A nanobody against an EthD domain-containing protein

The starting design is a 123-residue nanobody that sits across helices and a strand of its target, an EthD domain-containing protein from Hyphomicrobiales.

Target sequence: MSTKLVVMYPKPADPAQFDSYFRGTHAPLVAKMPGLRSSSFGPVSGPDGGEGPYFWIFVGTWDSKDALGAALSSPEGQTAVADIPNYSPDAPTIAVIDSTDV

Starting design: EVQLLESGGGEVQPGGSLRLSCAASGFTYRGDLMSWYRQAPGKQREWVSTIFWDGLTIYAESVKGRFTISRDNAKNTLYLQMSSLRAEDTAVYYCAKSVLTKRGGRYIGVQYWGQGTLVTVKP

Structure prediction before any mutation:
């Protein structure tokens, strides 16, 4: 069992700048978060290949909610969360998954 | 500049309830999250609960189902409703917040802590 943090971003004014900043600056900050087992992220499209309900999604995986909470409380987690407005002035939507891997 | 002030601690019998408050200045919803922590005597500070800017809440396994984090935007106040209290919940409880400042066109987070409020669950 694991816990996933899902961060869903609205479309920014400058998609290319968002993409470049996320990959070049934000993702390295996230990678420093303690206990992060894996992550994935990227642009989102609808089922027909058109625009989806979000522009970009990040998914990070931790062992448990306790591990996620510790990560968010760490200096590295605080730095990563504080960085979000630098590329996404509109706040993203957050979800947490109690994940059952089958 | 930023001040976090916890209150609501006290002594309570096992199974009892308390509501902790944390009054915050400079609080914002944009990219902001707030958390409760606790530190029992002789133990390291441990995470209790976090509330995100969109209202999502997460809890440590040890308190899940017994504690509820919430906040009141109009009052800039964070709450922790504690129920079904146990001796193991005895600790100093702290709230914490990252304050976002803008430097050179970028946001930088600085984390602030309150002074703590003592919760004692009597044997």
């Amino acid at each position: 069992m694991s816990t996933k943090l899902v961060v869903m971003y609205p479309k920014p004014a400058d998609p290319a700048q968002f993409d470049s900043y996320f990959r070049g600056t934000h993702a390295p900050l996230v990678a420093k978060m303690p206990g992060l087992r894996s992550s994935s992220f990227g642009p989102v499209s609808g089922p027909d290949g058109g625009e989806g309900p979000y522009f970009w999604i990040f998914v990070g995986t931790w062992d448990s909610k306790d591990a996620l909470g510790a990560a968010l409380s760490s200096p590295e987690g605080q730095t990563a969360v504080a960085d979000i407005p630098n590329y996404s002035p509109d706040a993203p939507t957050i979800a947490v998954i109690d994940s059952t891997d089958v | 500049e930023v001040q976090l002030l916890e209150s609501g601690g006290g002594e309570v019998q096992p199974g009892g309830s308390l509501r902790l408050s944390c009054a915050a200045s400079g609080f914002t919803y944009r990219g902001d999250l707030m958390s409760w922590y606790r530190q029992a005597p002789g133990k390291q500070r441990e995470w209790v609960s976090t509330i995100f800017w969109d209202g999502l809440t997460i809890y440590a396994e040890s308190v899940k189902g017994r504690f509820t984090i919430s906040r009141d935007n109009a009052k800039n106040t964070l709450y922790l409703q504690m129920s079904s209290l146990r001796a193991e919940d005895t600790a100093v409880y702290y709230c914490a917040k990252s304050v976002l400042t803008k430097r050179g066109g970028r946001y930088i987070g600085v984390q602030y802590w309150g002074q703590g409020t003592l919760v004692t669950v009597k044997p």

Residues are numbered sequentially along each chain, not by an antibody scheme. The binder's CDR2 gathers Phe52, Trp53, Asp54 and Leu56 around Ile94 of the target strand. CDR3 follows the helical stretch from target Gln78 to Asn86, where binder Arg106 forms a salt bridge with target Asp83. In the framework, Tyr37 meets target Ser73, and Trp47 rests on target Asp66 and Gly69. All structures and changes in binding described here are computed, not measured.

In the first step, the binder bearing L56T/I108G is predicted to engage the target more tightly than the starting design does. In CDR2, Leu56 lies against target Ile94, Ala95 and Val96. Threonine touches only Ile94 but adds a hydrogen bond to its backbone, a natural partner for a short polar side chain. CDR3 position 108 grazes target Ala82 before and after. Neither substitution can be credited alone, and both pass into the current lead.

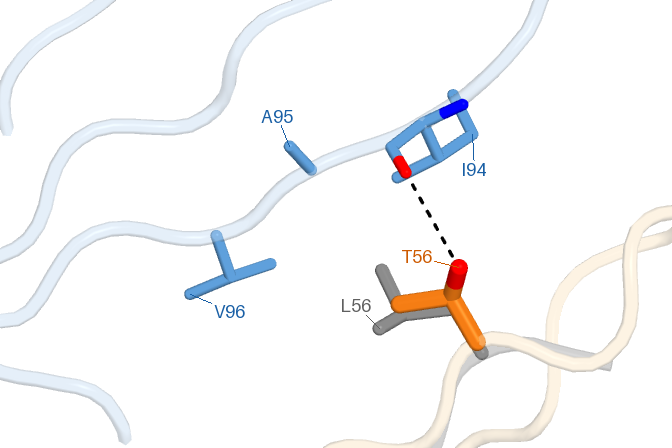
L56T beside target Ile94, Ala95 and Val96, with the old side chain gray, the new one orange and target residues blue. Each close-up shows one of several predicted models, with close polar atoms joined by dashes; a bond that most other predictions lack is treated as absent in the text.

Introduced into the current lead, Y107H produces a large loss in predicted binding. Tyr107 of CDR3 rests on target Pro85 while its backbone hydrogen-bonds to target Asn86. Histidine only brushes target Asp83 and Asn86, and binder Arg106 loses its salt bridge. Aromatic rings pair well with proline, and this tyrosine may also position its neighbour.

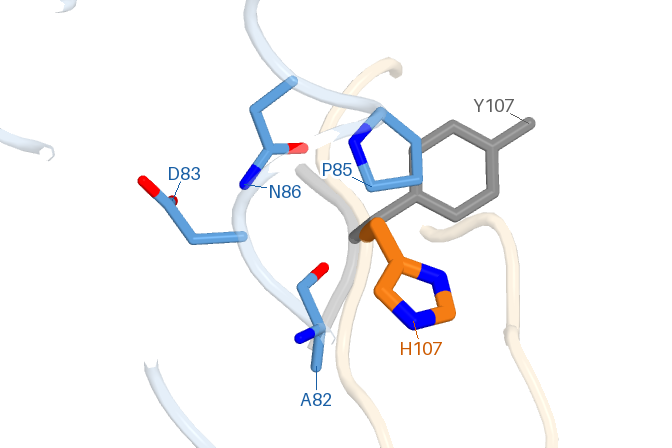
Y107H with target Ala82, Asp83, Pro85 and Asn86.

Set against the current lead, Y29L is predicted to underperform it. Neither residue at this CDR1 position holds a lasting contact with the target, yet binder Leu100 loses its packing on target Pro85. An indirect effect on loop shape is possible.

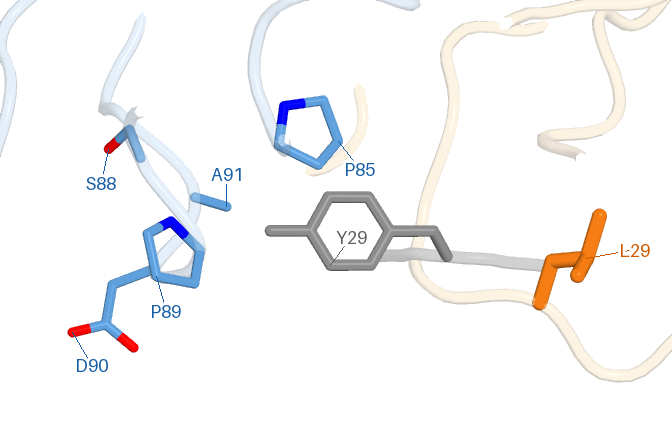
Y29L with target Pro85 and Ser88 to Ala91.

Following R30Q/Y107H, the modelled complex shows greatly impaired binding, and the binder cannot be placed reliably. Arg30 of CDR1 has no persistent target partner, whereas binder Tyr107 covers target Pro85. Since Y107H is damaging alone, it may suffice to explain the loss.

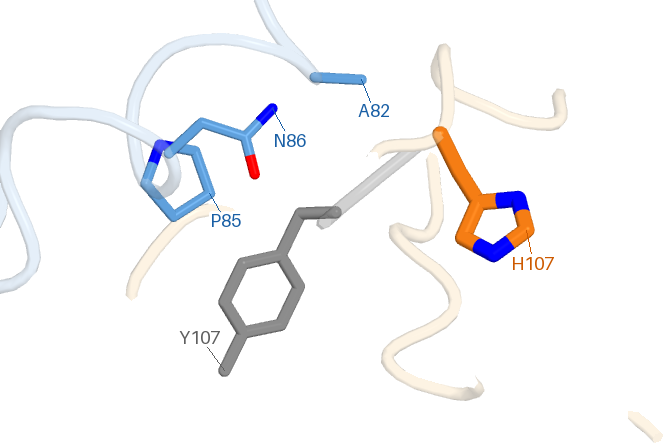
Y107H laid onto the earlier design's pose, with target Ala82, Pro85 and Asn86.

If Y29W/F52G/Y107S is made, binding is expected to be far poorer. The step strips away the CDR2 ring that touches target Leu5, Leu72 and Ile94, along with the CDR3 ring on target Pro85. Lost nonpolar surface is a plausible cause, but no dependable arrangement emerges and the substitutions cannot be separated.

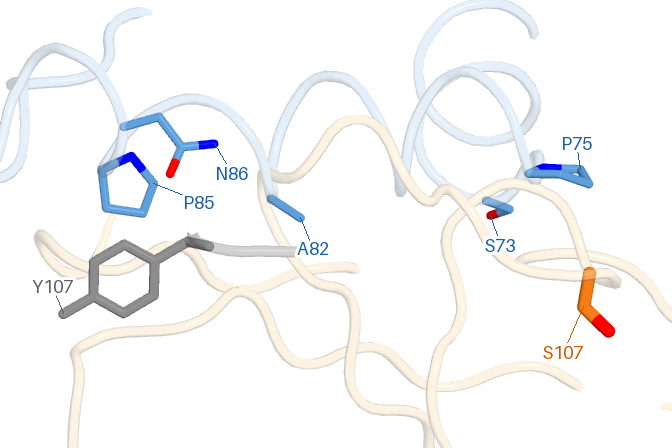
Y107S laid onto the earlier design's pose, with target Ser73, Pro75, Ala82, Pro85 and Asn86.

The binder bearing G109E is predicted to engage the target far less tightly than the current lead does. Gly109 of CDR3 merely skims target Ala82, and the variant's placement is uncertain, so contacts explain little. The loop may need glycine's flexibility or lack room for a charged side chain.

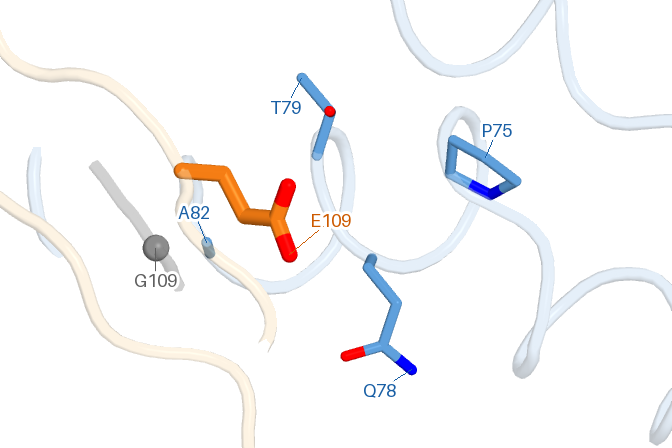
G109E with target Pro75, Gln78, Thr79 and Ala82.

Introduced into the current lead, W53F produces a large computed loss in binding. Trp53 of CDR2 spreads over target Val81, Ala91, Pro92 and Ile94 and hydrogen-bonds to the Pro92 backbone. Phenylalanine is smaller and lacks the indole NH donor. Either deficit could matter, although the variant gives no trustworthy geometry to inspect.

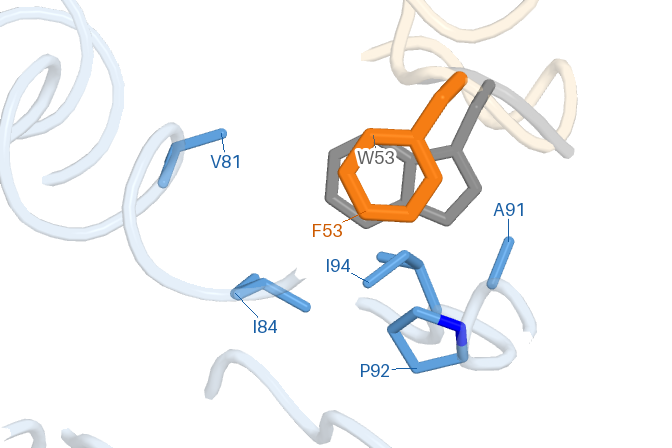
W53F with target Val81, Ile84, Ala91, Pro92 and Ile94.

Compared with the current lead, S98I is predicted to outperform it. Ser98 of CDR3 hydrogen-bonds to target Gln78. Isoleucine instead packs against both Gln78 and Val81 of that helix, while binder Gln111 takes up a hydrogen bond to Gln78. The gain probably comes from covering nonpolar surface while the target amide keeps a partner. Ile98 joins the current lead.

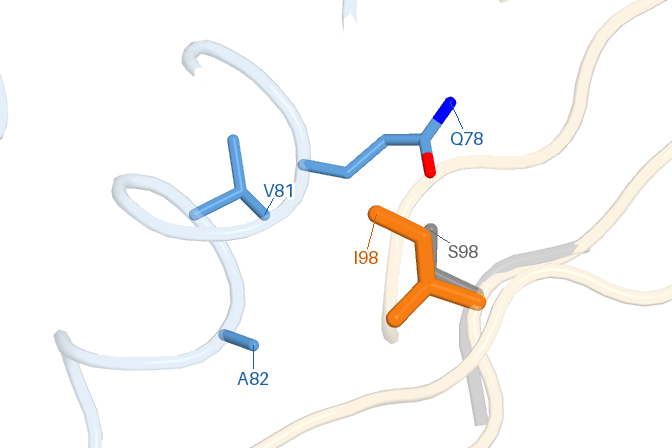
S98I with target Gln78, Val81 and Ala82.

Following L33M/Q111L, the modelled complex shows impaired binding. Methionine in CDR1 touches target Val81 as leucine does. In CDR3, Leu111 stays against target Gln78 but cannot hydrogen-bond to it as glutamine does. That bond is the visible loss, although the methionine may also contribute.

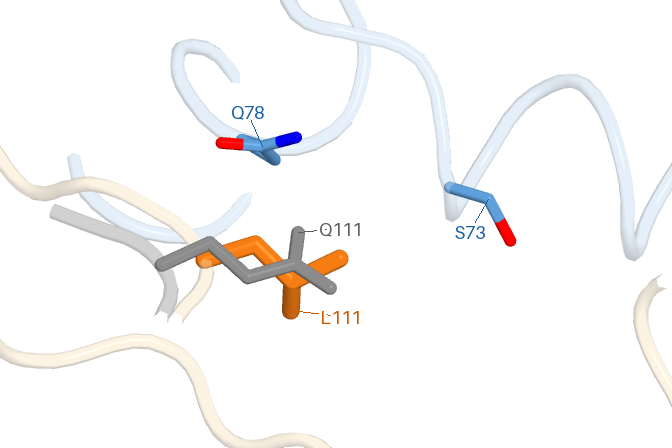
Q111L with target Ser73 and Gln78.

If L100A/K102R/Q111L is made in CDR3, binding is expected to be much poorer. Binder Leu100 covers target Ala82 and Pro85, which alanine scarcely reaches. The hydrogen bond to target Gln78 goes again, and binder Ile98 slips off target Val81. Binder position 102 has no stable contact either way, so thinner coverage of the helical stretch seems the likelier cause.

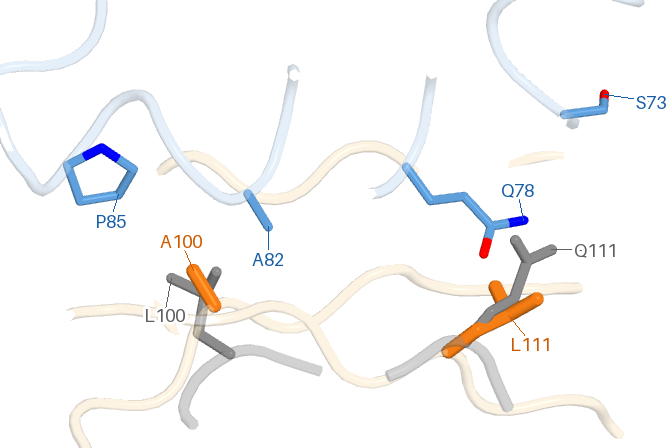
L100A/Q111L with target Ser73, Gln78, Ala82 and Pro85.

The binder bearing Y59T/I98L/G108K is predicted to engage the target more tightly than the current lead does. Leu98 of CDR3 keeps the packing on target Gln78 and Val81, while binder positions 59 and 108 still only graze target Lys65 and Ala82, respectively. Binder Gln111 even loses its hydrogen bond, so the contacts do not explain the gain. All three substitutions are carried forward.

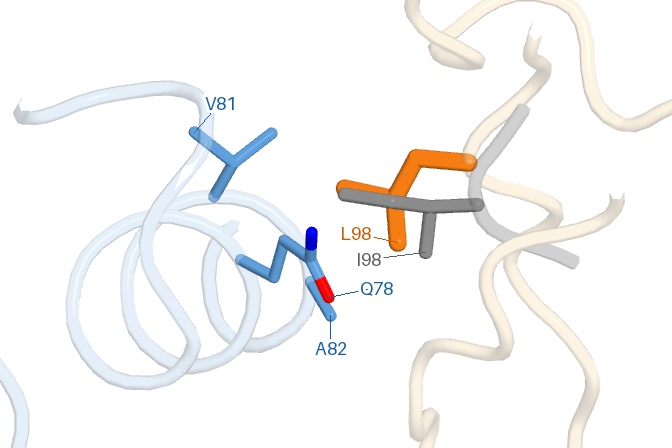
I98L with target Gln78, Val81 and Ala82.

Introduced into this new lead, Y29L/I58F/L100F produces a large loss in predicted binding. Phe58 of CDR2 adds target Gly69 and Leu72 to isoleucine's contacts, and Phe100 of CDR3 adds target Val81. However, the binder shifts, its Trp53 leaving target Ala91 and its Arg106 leaving target Asn86. The rings may be too bulky, though Y29L is already unfavorable alone.

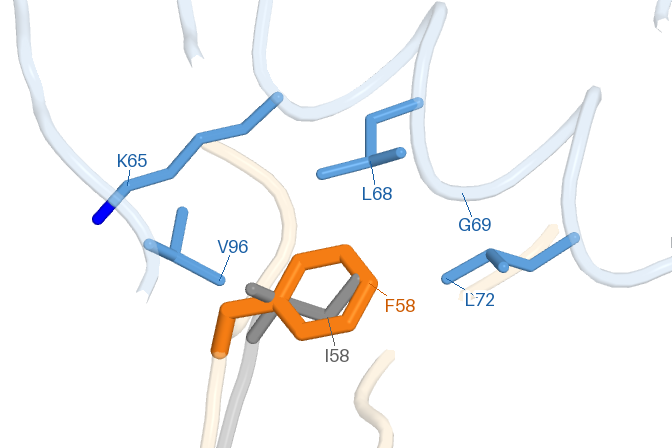
I58F with target Lys65, Leu68, Gly69, Leu72 and Val96.

Set against the current lead, L98T is predicted to fall short of it. Threonine hydrogen-bonds to target Gln78 but gives up leucine's contact with target Val81, and binder Arg106 no longer rests on target Asn86. As the earlier replacement of serine suggests, nonpolar reach seems worth more here than a hydrogen bond.

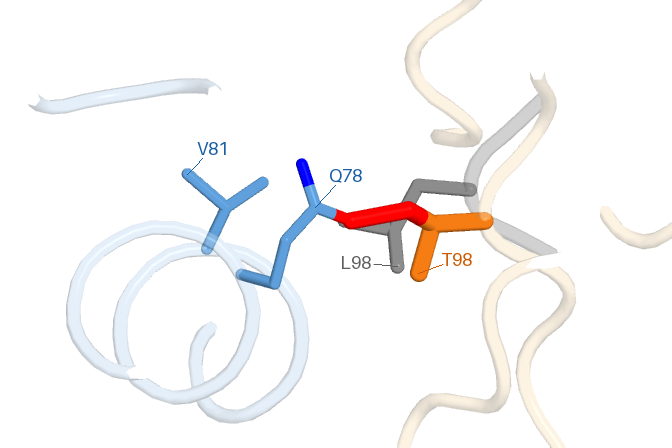
L98T with target Gln78 and Val81.

Following Y29F/T56L/L98S, the modelled complex shows severely impaired binding. Binder Leu56 gains target Ala95 but forfeits the hydrogen bond to the strand, binder Ser98 fails to reach target Val81, and binder Phe29 loses a faint contact with target Pro85. Other contacts rearrange, with binder Trp53 leaving target Ile84. Undoing parts of earlier gains probably accounts for much of the loss.

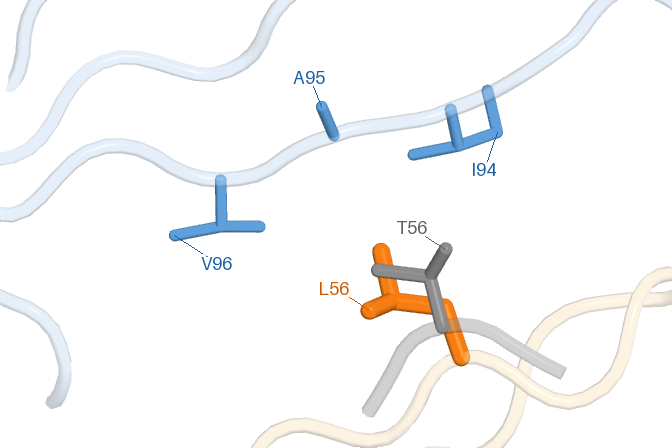
T56L with target Ile94, Ala95 and Val96.

If F52M/R106L/Y107Q is made, binding is expected to be far poorer, with no well-defined complex. Binder Arg106 hydrogen-bonds to target Tyr21 and pairs with target Asp83, and leucine's side chain can do neither. The binder's rings on target Leu72, Ile94 and Pro85 disappear too, so no single cause stands out.

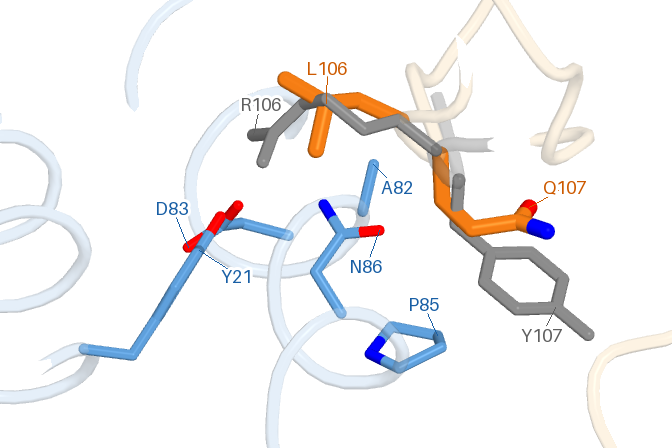
R106L/Y107Q with target Tyr21, Ala82, Asp83, Pro85 and Asn86.

The binder bearing F52Y/L98T is predicted to engage the target far less tightly than the current lead does. The loss exceeds that from L98T alone, implicating the tyrosine. Binder Phe52 lies on target Leu72 and Ile94, where an added hydroxyl might be buried without a partner, but the variant's position is too uncertain to confirm this.

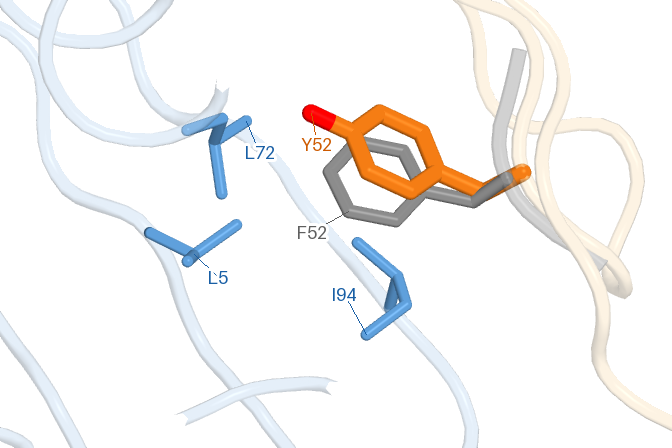
F52Y laid onto the earlier design's pose, with target Leu5, Leu72 and Ile94.

Introduced into the current lead, T56M/Y107L/G109D produces a large computed loss in binding. Binder Met56 spreads along target Ile94 to Val96 without threonine's hydrogen bond. In CDR3, Leu107 meets target Gln78 instead of Pro85 and Asn86, and Asp109 finds no regular partner. The whole binder moves, perhaps because this loop has lost its anchor.

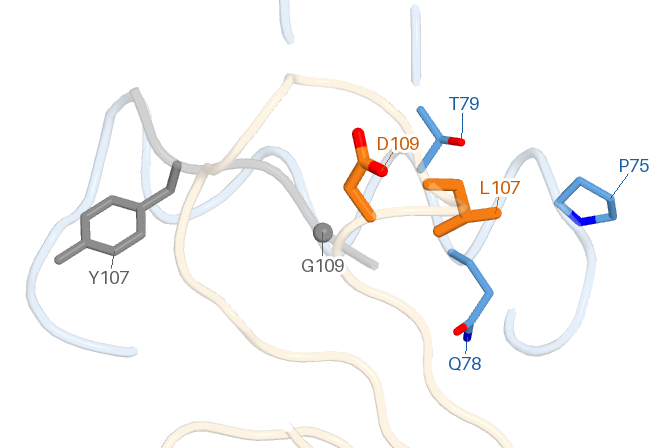
Y107L/G109D with target Pro75, Gln78 and Thr79, the old binder laid onto the new pose.

Compared with the current lead, F52Y/W53F/Y107M is predicted to underperform it by a wide margin. The step alters both CDR2 rings around target Ile94 and removes the CDR3 ring from target Pro85. No reliable placement results, as with W53F alone, which may be sufficient cause.

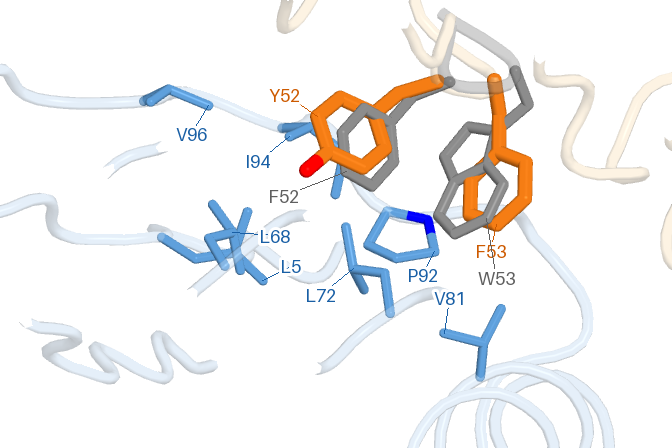
F52Y/W53F laid onto the earlier design's pose, with target residues including Leu72, Val81, Pro92 and Ile94.

Following Y29R/D54E/T56V, the modelled complex shows impaired binding. Binder Glu54 preserves aspartate's contacts with target Ile94, whereas binder Val56, similar to threonine in shape, loses the hydrogen bond to that backbone. The missing hydroxyl is a reasonable suspect, but binder position 29 also loses its light touch on target Pro85, and the binder's Trp47 and Trp53 shed contacts with target Asp66 and Ala91, respectively.

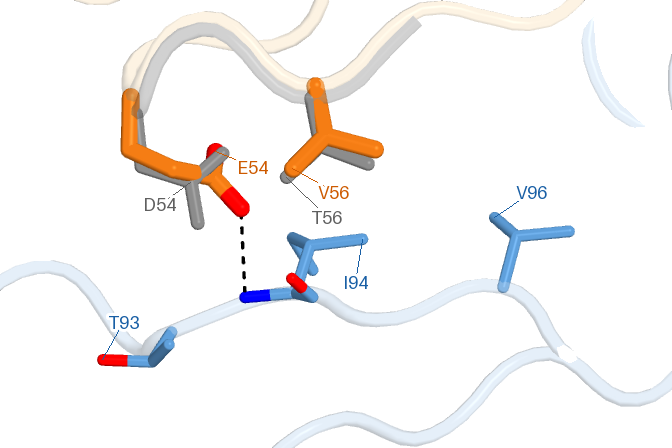
D54E/T56V with target Thr93, Ile94 and Val96.

The best design overall carries L56T/Y59T/S98L/I108K relative to the start. It is predicted to bind far better than the starting design, and its interface is modelled with confidence.

Final design: EVQLLESGGGEVQPGGSLRLSCAASGFTYRGDLMSWYRQAPGKQREWVSTIFWDGTTITAESVKGRFTISRDNAKNTLYLQMSSLRAEDTAVYYCAKLVLTKRGGRYKGVQYWGQGTLVTVKP

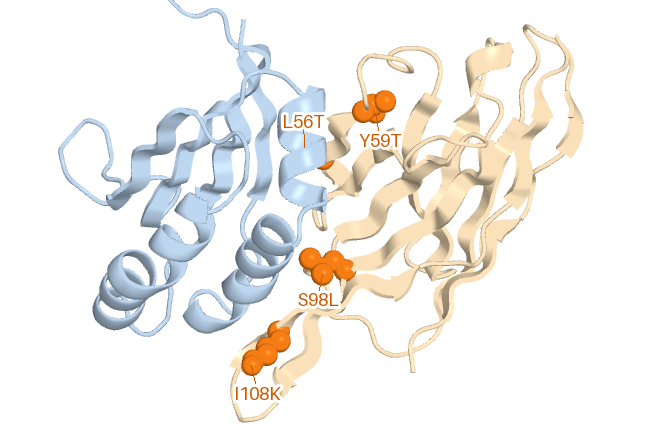
The whole final complex, with the target pale blue, the binder pale orange and side chains that differ from the start as orange spheres.

Around target Ile94, the predictions favor nonpolar packing combined with hydrogen bonds to the target backbone. The binder supplies these through Phe52, the large indole of Trp53, and the short polar side chains of Asp54 and Thr56. Along the helical stretch, they favor leucine or isoleucine at binder position 98 to reach target Val81, and tyrosine at 107 to cover target Pro85. They also support keeping binder Leu100 over target Ala82 and binder Arg106 against target Asp83, though these positions, like 52, 54 and 56, change only alongside others.

The substitutions to avoid in the binder, on the same predictions, are a smaller ring at 53, a small polar residue at 98, loss of tyrosine at 107 and an acidic residue in place of Gly109. With less certainty, the same applies to a hydroxyl at 52, aromatic bulk at 58 and 100, and leucine at 111. Binder Tyr29 also appears worth keeping, although it hardly meets the target.